# A helical minibinder against a Flavobacteriaceae Asp23 family protein

The binder covered a loop on the target, a cell envelope-related Asp23 family protein from Flavobacteriaceae, along with the neighbouring helix ends. This surface mixed hydrophobic side chains with acidic ones. Nothing was assayed: all structures and effects on binding were computed.

Target sequence: MTILEAIQANPLFSMVTLEHINSKLIGRIIDGAANYTENDLQSVELVSADLYLDIALLPEFKEGQLSIKYNVSDLKARAKSIYTKYDDAKLSEMGPKIINVNVNAINA

Starting binder, 68 residues: SARAALEAMRDELRELVRELREFEREGRRDERRRERLIRGSERLTAKAQAQGFERLAMLANLVLTRAQ

The predicted pose of the binder on its target:
Amino acid sequence: MTILEAIQANPLFSMVTLEHINSKLIGRIIDGAANYTENDLQSVELVSADLYLDIALLPEFKEGQLSIKYNVSDLKARAKSIYTKYDDAKLSEMGPKIINVNVNAINA
Amino acid sequence: SARAALEAMRDELRELVRELREFEREGRRDERRRERLIRGSERLTAKAQAQGFERLAMLANLVLTRAQ
Repeated sequence: MTILEAIQANPLFSMVTLEHINSKLIGRIIDGAANYTENDLQSVELVSADLYLDIALLPEFKEGQLSIKYNVSDLKARAKSIYTKYDDAKLSEMGPKIINVNVNAINA
Repeated sequence: SARAALEAMRDELRELVRELREFEREGRRDERRRERLIRGSERLTAKAQAQGFERLAMLANLVLTRAQ
């Protein structure tokens, strides 16, 4: 099983194209064709977190969100949990500018 | 064997990427790590090119570019 196949095994990504997954792998400089080993768990989780954010936030995935029956808050929480676990740089990009603008406006 | 060489170079790439991530997370201040990243990625790029592993060479060169 390759690293790419390990990512694709998550059914939440059934609507994500191969090209989109490959773009995330390249952005993190991960060889998706490499054989998956236990040392690749962090890489698979981080790419999966990137995909959770894309599904939650990008306009091209909004129609797909309805078909897989999950909410944006859960996807963001899963991504944040993974970035926190590995102290990944994407965590700082999820700061108040990204998250607070929409949620706090609703509750204010 | 060719397969064993490819697998060893993939392990080298994994280590370079792990070190690159740490370098960037700490604010790119660790000059000894930067030097290791540059030398290691140059070496891996050349080895992968010599064996015809074009995708691996491209990925190693991305490490080099981001370390510089």

Initially, the binder's Val17 (helix 1) and Leu59, Leu62, Val63 and Arg66 (helix 3) gathered around target Ile29. Binder Arg10 and Arg55 formed salt bridges to target Asp31, Arg14 to Asp40, and Arg25 to Asp87. Each step altered the best design so far, called the incumbent. Below, substituted residues are the binder's and their contact partners the target's.

## The loop at Ile29 and Asp31

Step 1, L20S, replaced a helix 1 leucine that only grazed Ile29. The variant was predicted to be a much weaker binder than the starting design. Serine made no lasting target contact. The leucine may have mattered more for holding the binder's helices together, which a small polar residue would do poorly.

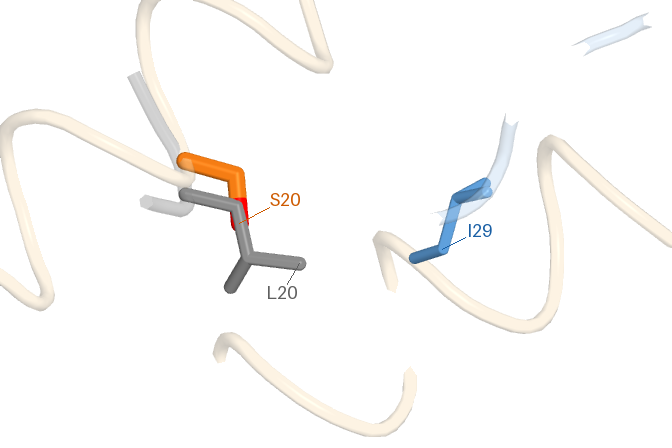
L20S beside target Ile29, with the old side chain gray, the new one orange and target residues blue. Dashes in these pictures mark polar contacts in a single prediction; some don't hold up in repeat predictions, and the text doesn't count them.

Step 2, R55N, removed a helix 3 arginine's salt bridge to Asp31. Predicted binding improved, and the variant became the incumbent. Asparagine only brushed Asp31, so the contacts did not explain the gain. Possibly a long, flexible cation added little where Arg10 already paired with that aspartate.

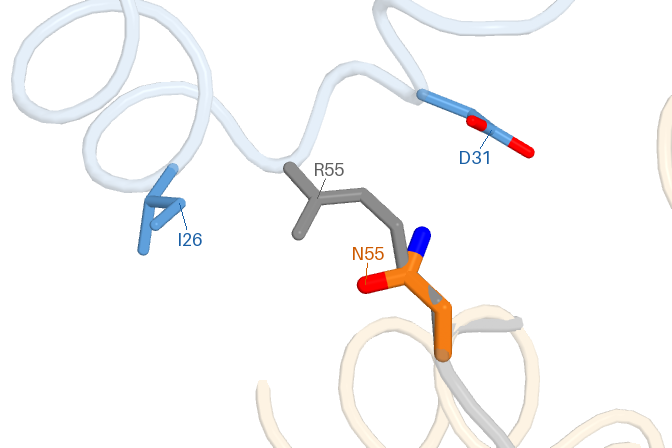
R55N with target Ile26 and Asp31.

Step 3, L59A, shortened the helix 3 leucine lying against Ile29 and Asp31. According to the prediction, it bound far worse than the incumbent. The binder could no longer be placed reliably, probably because a methyl group left a gap in the hydrophobic packing.

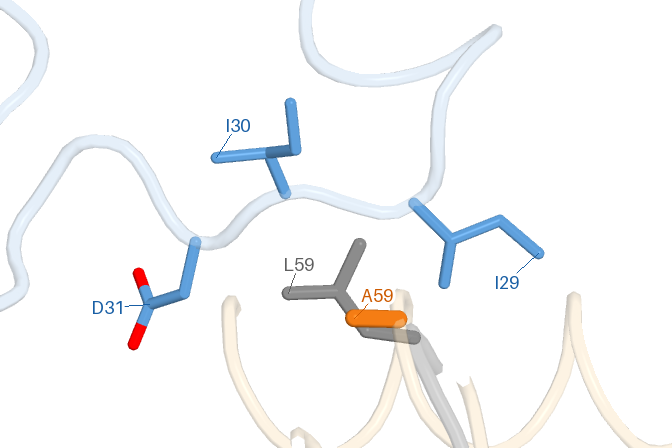
L59A with target Ile29, Ile30 and Asp31.

Step 4, R10Q/L59A, combined that truncation with replacement of the helix 1 arginine that paired with Asp31 and rested on Ala34. Modelled affinity fell sharply, and no dependable binding position emerged. Glutamine lacks the charge for a salt bridge, but L59A alone could account for the loss.

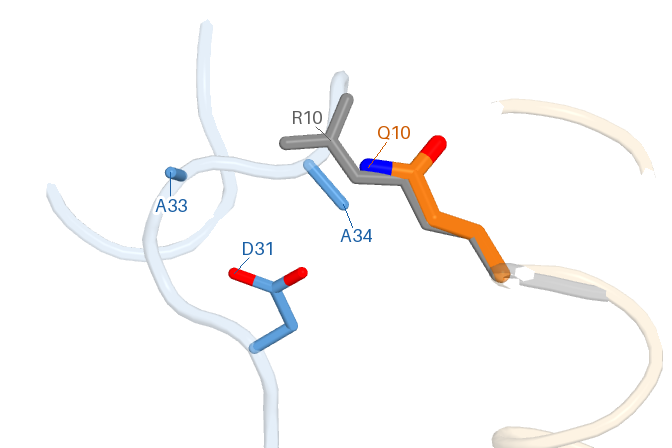
R10Q, overlaid on the earlier design's pose, with target Asp31, Ala33 and Ala34.

## The edge at Asp87

Step 5, R25T, changed a helix 1 arginine that lay against Asp87. It yielded a binder expected to grip about as firmly as the incumbent, which stayed in place. Threonine scarcely reached Asp87, suggesting that this peripheral contact contributed little.

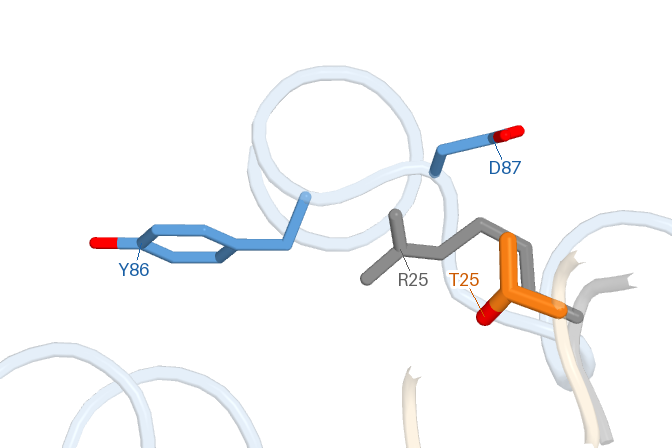
R25T with target Tyr86 and Asp87.

## Helix 3 and positions away from the target

Step 6, L59A/L62N, replaced two helix 3 leucines, both touching Ile29 and the first also Asp31. This was a far weaker binder in the prediction, with no well-defined placement. The pair presumably stripped hydrophobic cover from Ile29, though the share due to L62N was unclear.

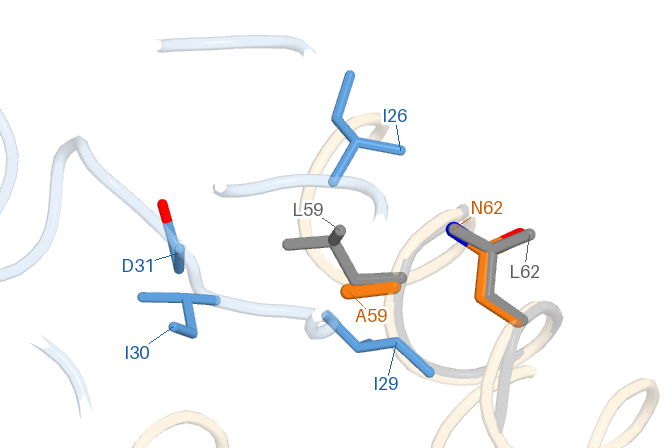
L59A/L62N, overlaid on the earlier design's pose, with target Ile26, Ile29, Ile30 and Asp31.

Step 7, R29K/L62N, changed the same Leu62 beside Ile29, plus a binder loop arginine with no persistent target contact. Computed binding worsened greatly. Lys29 stayed clear of the target, while Asn62 still lay against Ile29. A polar amide on a hydrophobic side chain was the likelier cause, but neither substitution was tested alone.

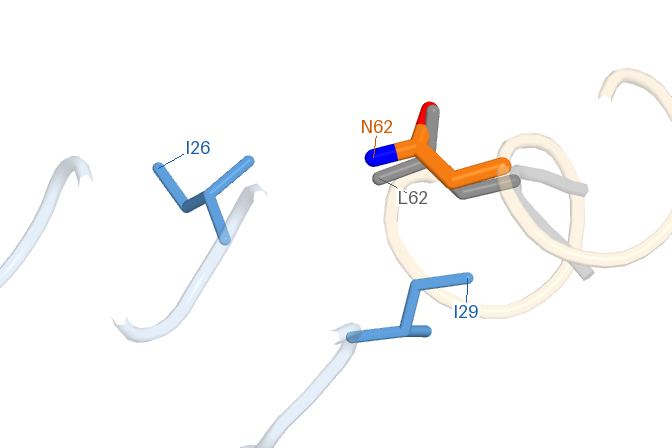
L62N with target Ile26 and Ile29.

Step 8, A5E/F53R, put charges at a helix 1 alanine and a loop phenylalanine, neither in steady contact with the target. The variant was predicted to bind better and became the incumbent, carrying R55N with it. Neither new residue engaged the target, but Asn55 gained a hydrogen bond to Asp31. A small adjustment of helix 3 might have been responsible, and the two substitutions could not be credited separately.

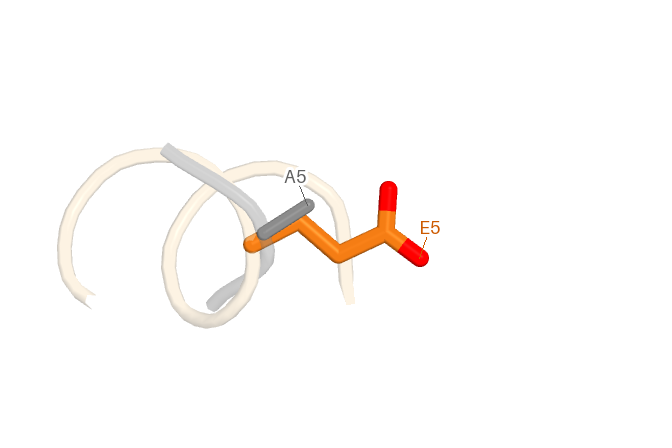
A5E, with no target residue near enough to be drawn.

## Helices 1 and 3 over the target loop

Step 9, L13M, replaced a helix 1 leucine in light contact with Ile29 and Asp31. With it introduced, predicted affinity fell. Methionine grazed only Ile29, and the hydrogen bond from Asn55 to Asp31 disappeared. Leucine's branched shape may have helped set the spacing over the loop.

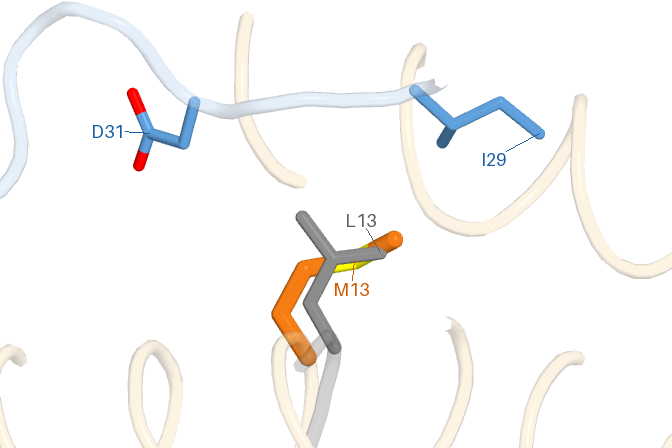
L13M with target Ile29 and Asp31.

Step 10 tried L59A in the new incumbent, where Leu59 still leaned on Ile29 and Asp31. It yielded a binder expected to grip far less firmly. Its position on the target was again uncertain, so the added charges apparently could not compensate for the lost packing.

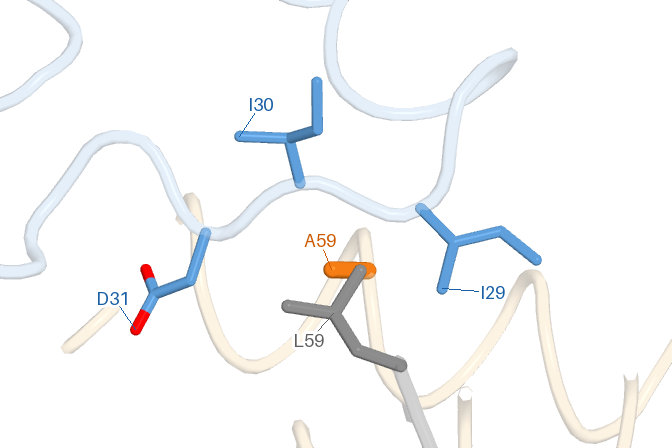
L59A with target Ile29, Ile30 and Asp31.

Step 11, R10I/L13Y, replaced the arginine on Asp31 and Ala34 and the leucine skimming Ile29 and Asp31. The variant was modelled as a much weaker binder, and no reliable complex emerged. Isoleucine could not pair with aspartate, and tyrosine may have crowded the loop; either could have been responsible.

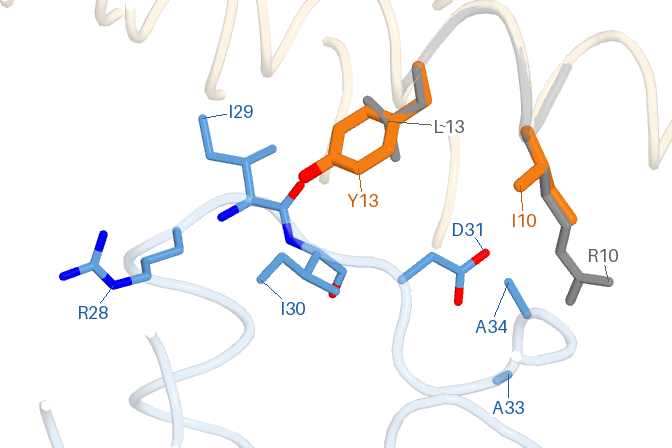
R10I/L13Y, overlaid on the earlier design's pose, with target Arg28, Ile29, Ile30, Asp31, Ala33 and Ala34.

Step 12, L13R/L59V, changed two leucines facing Ile29 and Asp31, the first touching lightly and the second closely. Predicted binding deteriorated severely, leaving the binder's position unresolved. Arginine brought charge into a hydrophobic cluster, while valine is shorter than leucine and less suited to helices. Both may have contributed.

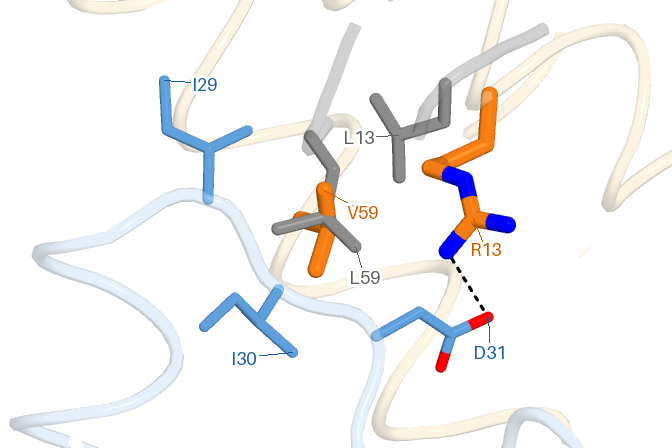
L13R/L59V with target Ile29, Ile30 and Asp31.

Step 13, L13G/L56N, replaced Leu13, at the fringe of Ile29 and Asp31, and a helix 3 leucine that just reached Asp31. According to the prediction, it bound far worse than the incumbent. No trustworthy placement was found. Glycine tends to loosen helices, and losing both leucines may have weakened the binder's own core.

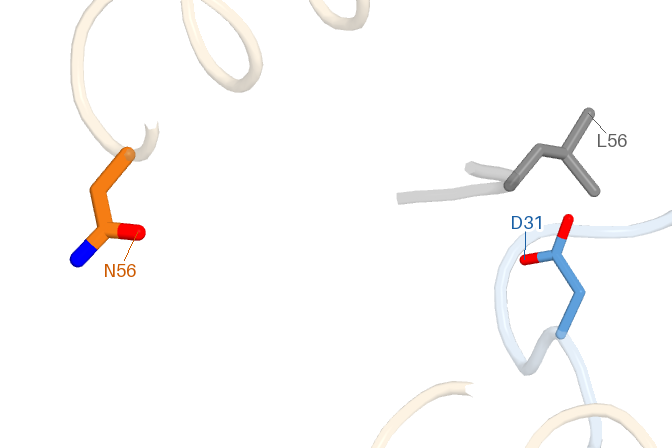
L56N, overlaid on the earlier design's pose, with target Asp31.

Step 14, R21K/L59A, altered a helix 1 arginine that brushed Arg28, Gln42, Ser43 and Leu46, together with the leucine on Ile29 and Asp31. Computed affinity dropped steeply, with no settled binding position. Since L59A did as much alone, little could be learned about the charge-preserving lysine.

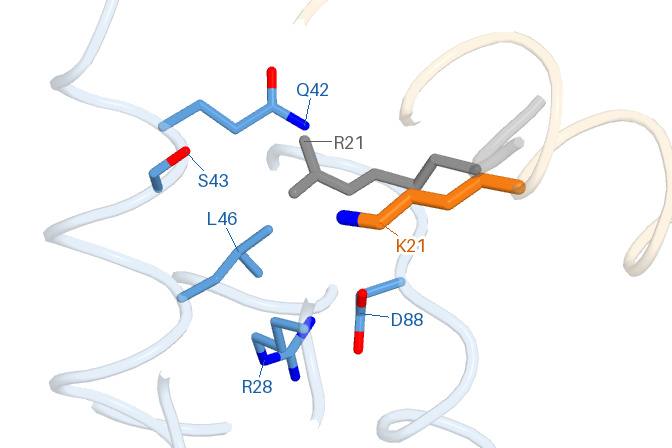
R21K with target Arg28, Gln42, Ser43, Leu46 and Asp88.

Step 15, L59F, enlarged the side chain resting on Ile29 and Asp31. It gave a binder predicted to grip less firmly than the incumbent, a milder loss than with alanine. Phenylalanine kept both contacts and also reached Ile26 and Ile30, but binder Arg25 lost its packing against Asp87. The ring may have shifted the binder, so broader local contact did not mean a better fit.

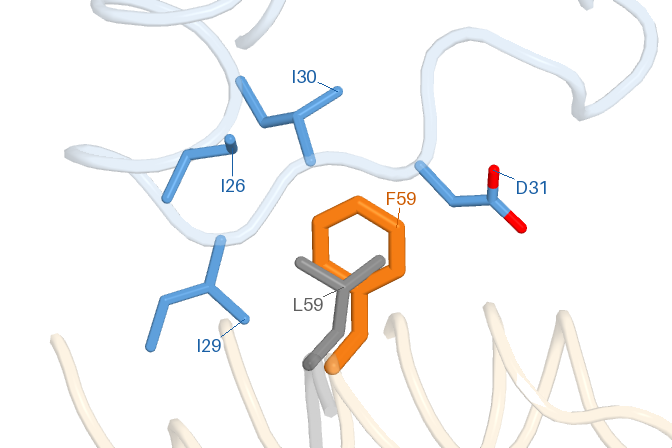
L59F with target Ile26, Ile29, Ile30 and Asp31.

Step 16, R10Y/L13V, again changed the arginine on Asp31 and Ala34 and the leucine grazing Ile29 and Asp31. The variant was expected to be a far weaker binder and could not be positioned with confidence. The missing positive charge, valine's shorter reach, or both might explain this.

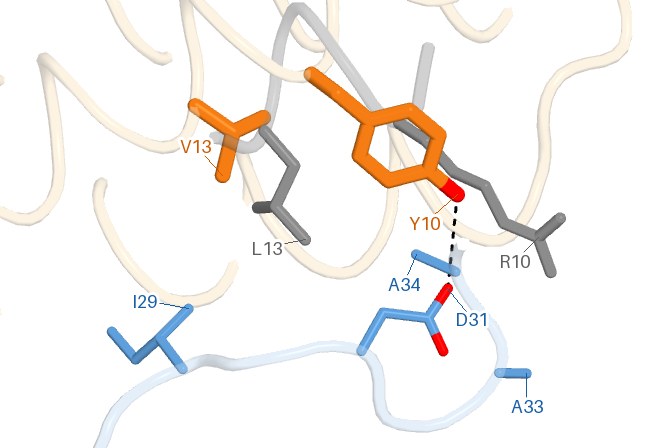
R10Y/L13V, overlaid on the earlier design's pose, with target Ile29, Asp31, Ala33 and Ala34.

Step 17, N55R/L62D, restored arginine where asparagine hydrogen-bonded to Asp31, and put an acid in place of the leucine on Ile29. Modelled binding worsened drastically, and the arrangement of the complex became uncertain. Arg55 had been compatible with a defined interface at the start, so a carboxylate against Ile29 was the stronger suspect, though it was not isolated.

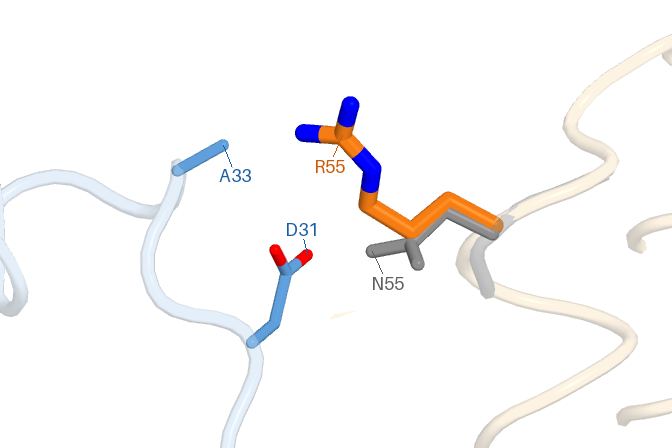
N55R, overlaid on the earlier design's pose, with target Asp31 and Ala33.

## The whole interface

The best design was the incumbent from step 8, carrying A5E/F53R/R55N. It was predicted to bind far better than the start, through a confidently modelled interface.

Final binder: SARAELEAMRDELRELVRELREFEREGRRDERRRERLIRGSERLTAKAQAQGRENLAMLANLVLTRAQ

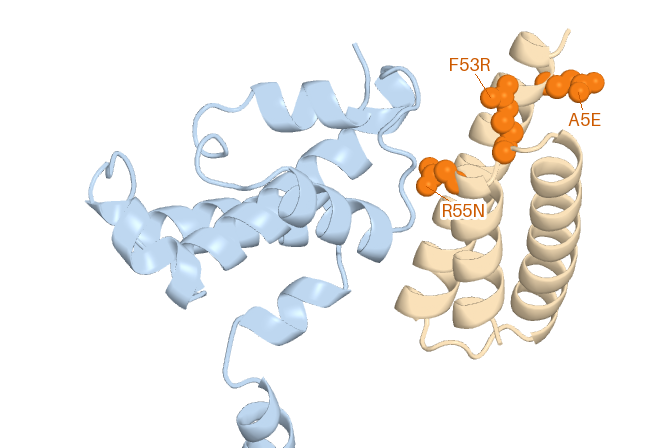
The final complex, with the target pale blue, the binder pale orange and side chains that differ from the start as orange spheres.

The predictions favored a snug hydrophobic surround for target Ile29, made by binder Val17, Leu59, Leu62 and Val63. Leu59 had the clearest support, since both alanine and phenylalanine did worse. Leu13 and Leu20 were also preferred despite their faint contacts, perhaps as supports for this cluster.

At target Asp31, they favored a short, neutral hydrogen-bond donor at binder position 55, alongside the salt bridge from Arg10, although Arg10 was never varied alone. Binder Arg14 paired with target Asp40 and bonded to the Asn35 backbone, and Arg66 bonded to the Gly27 backbone while lying against Ile29. These arginines, like the two valines, went untested. Binder position 25 tolerated threonine, and positions 5 and 53 accepted charges together.

The predictions argued against shrinking or enlarging Leu59 and against trading away the supporting leucines. On evidence from paired substitutions only, they also discouraged polar or acidic side chains at binder position 62, facing target Ile29.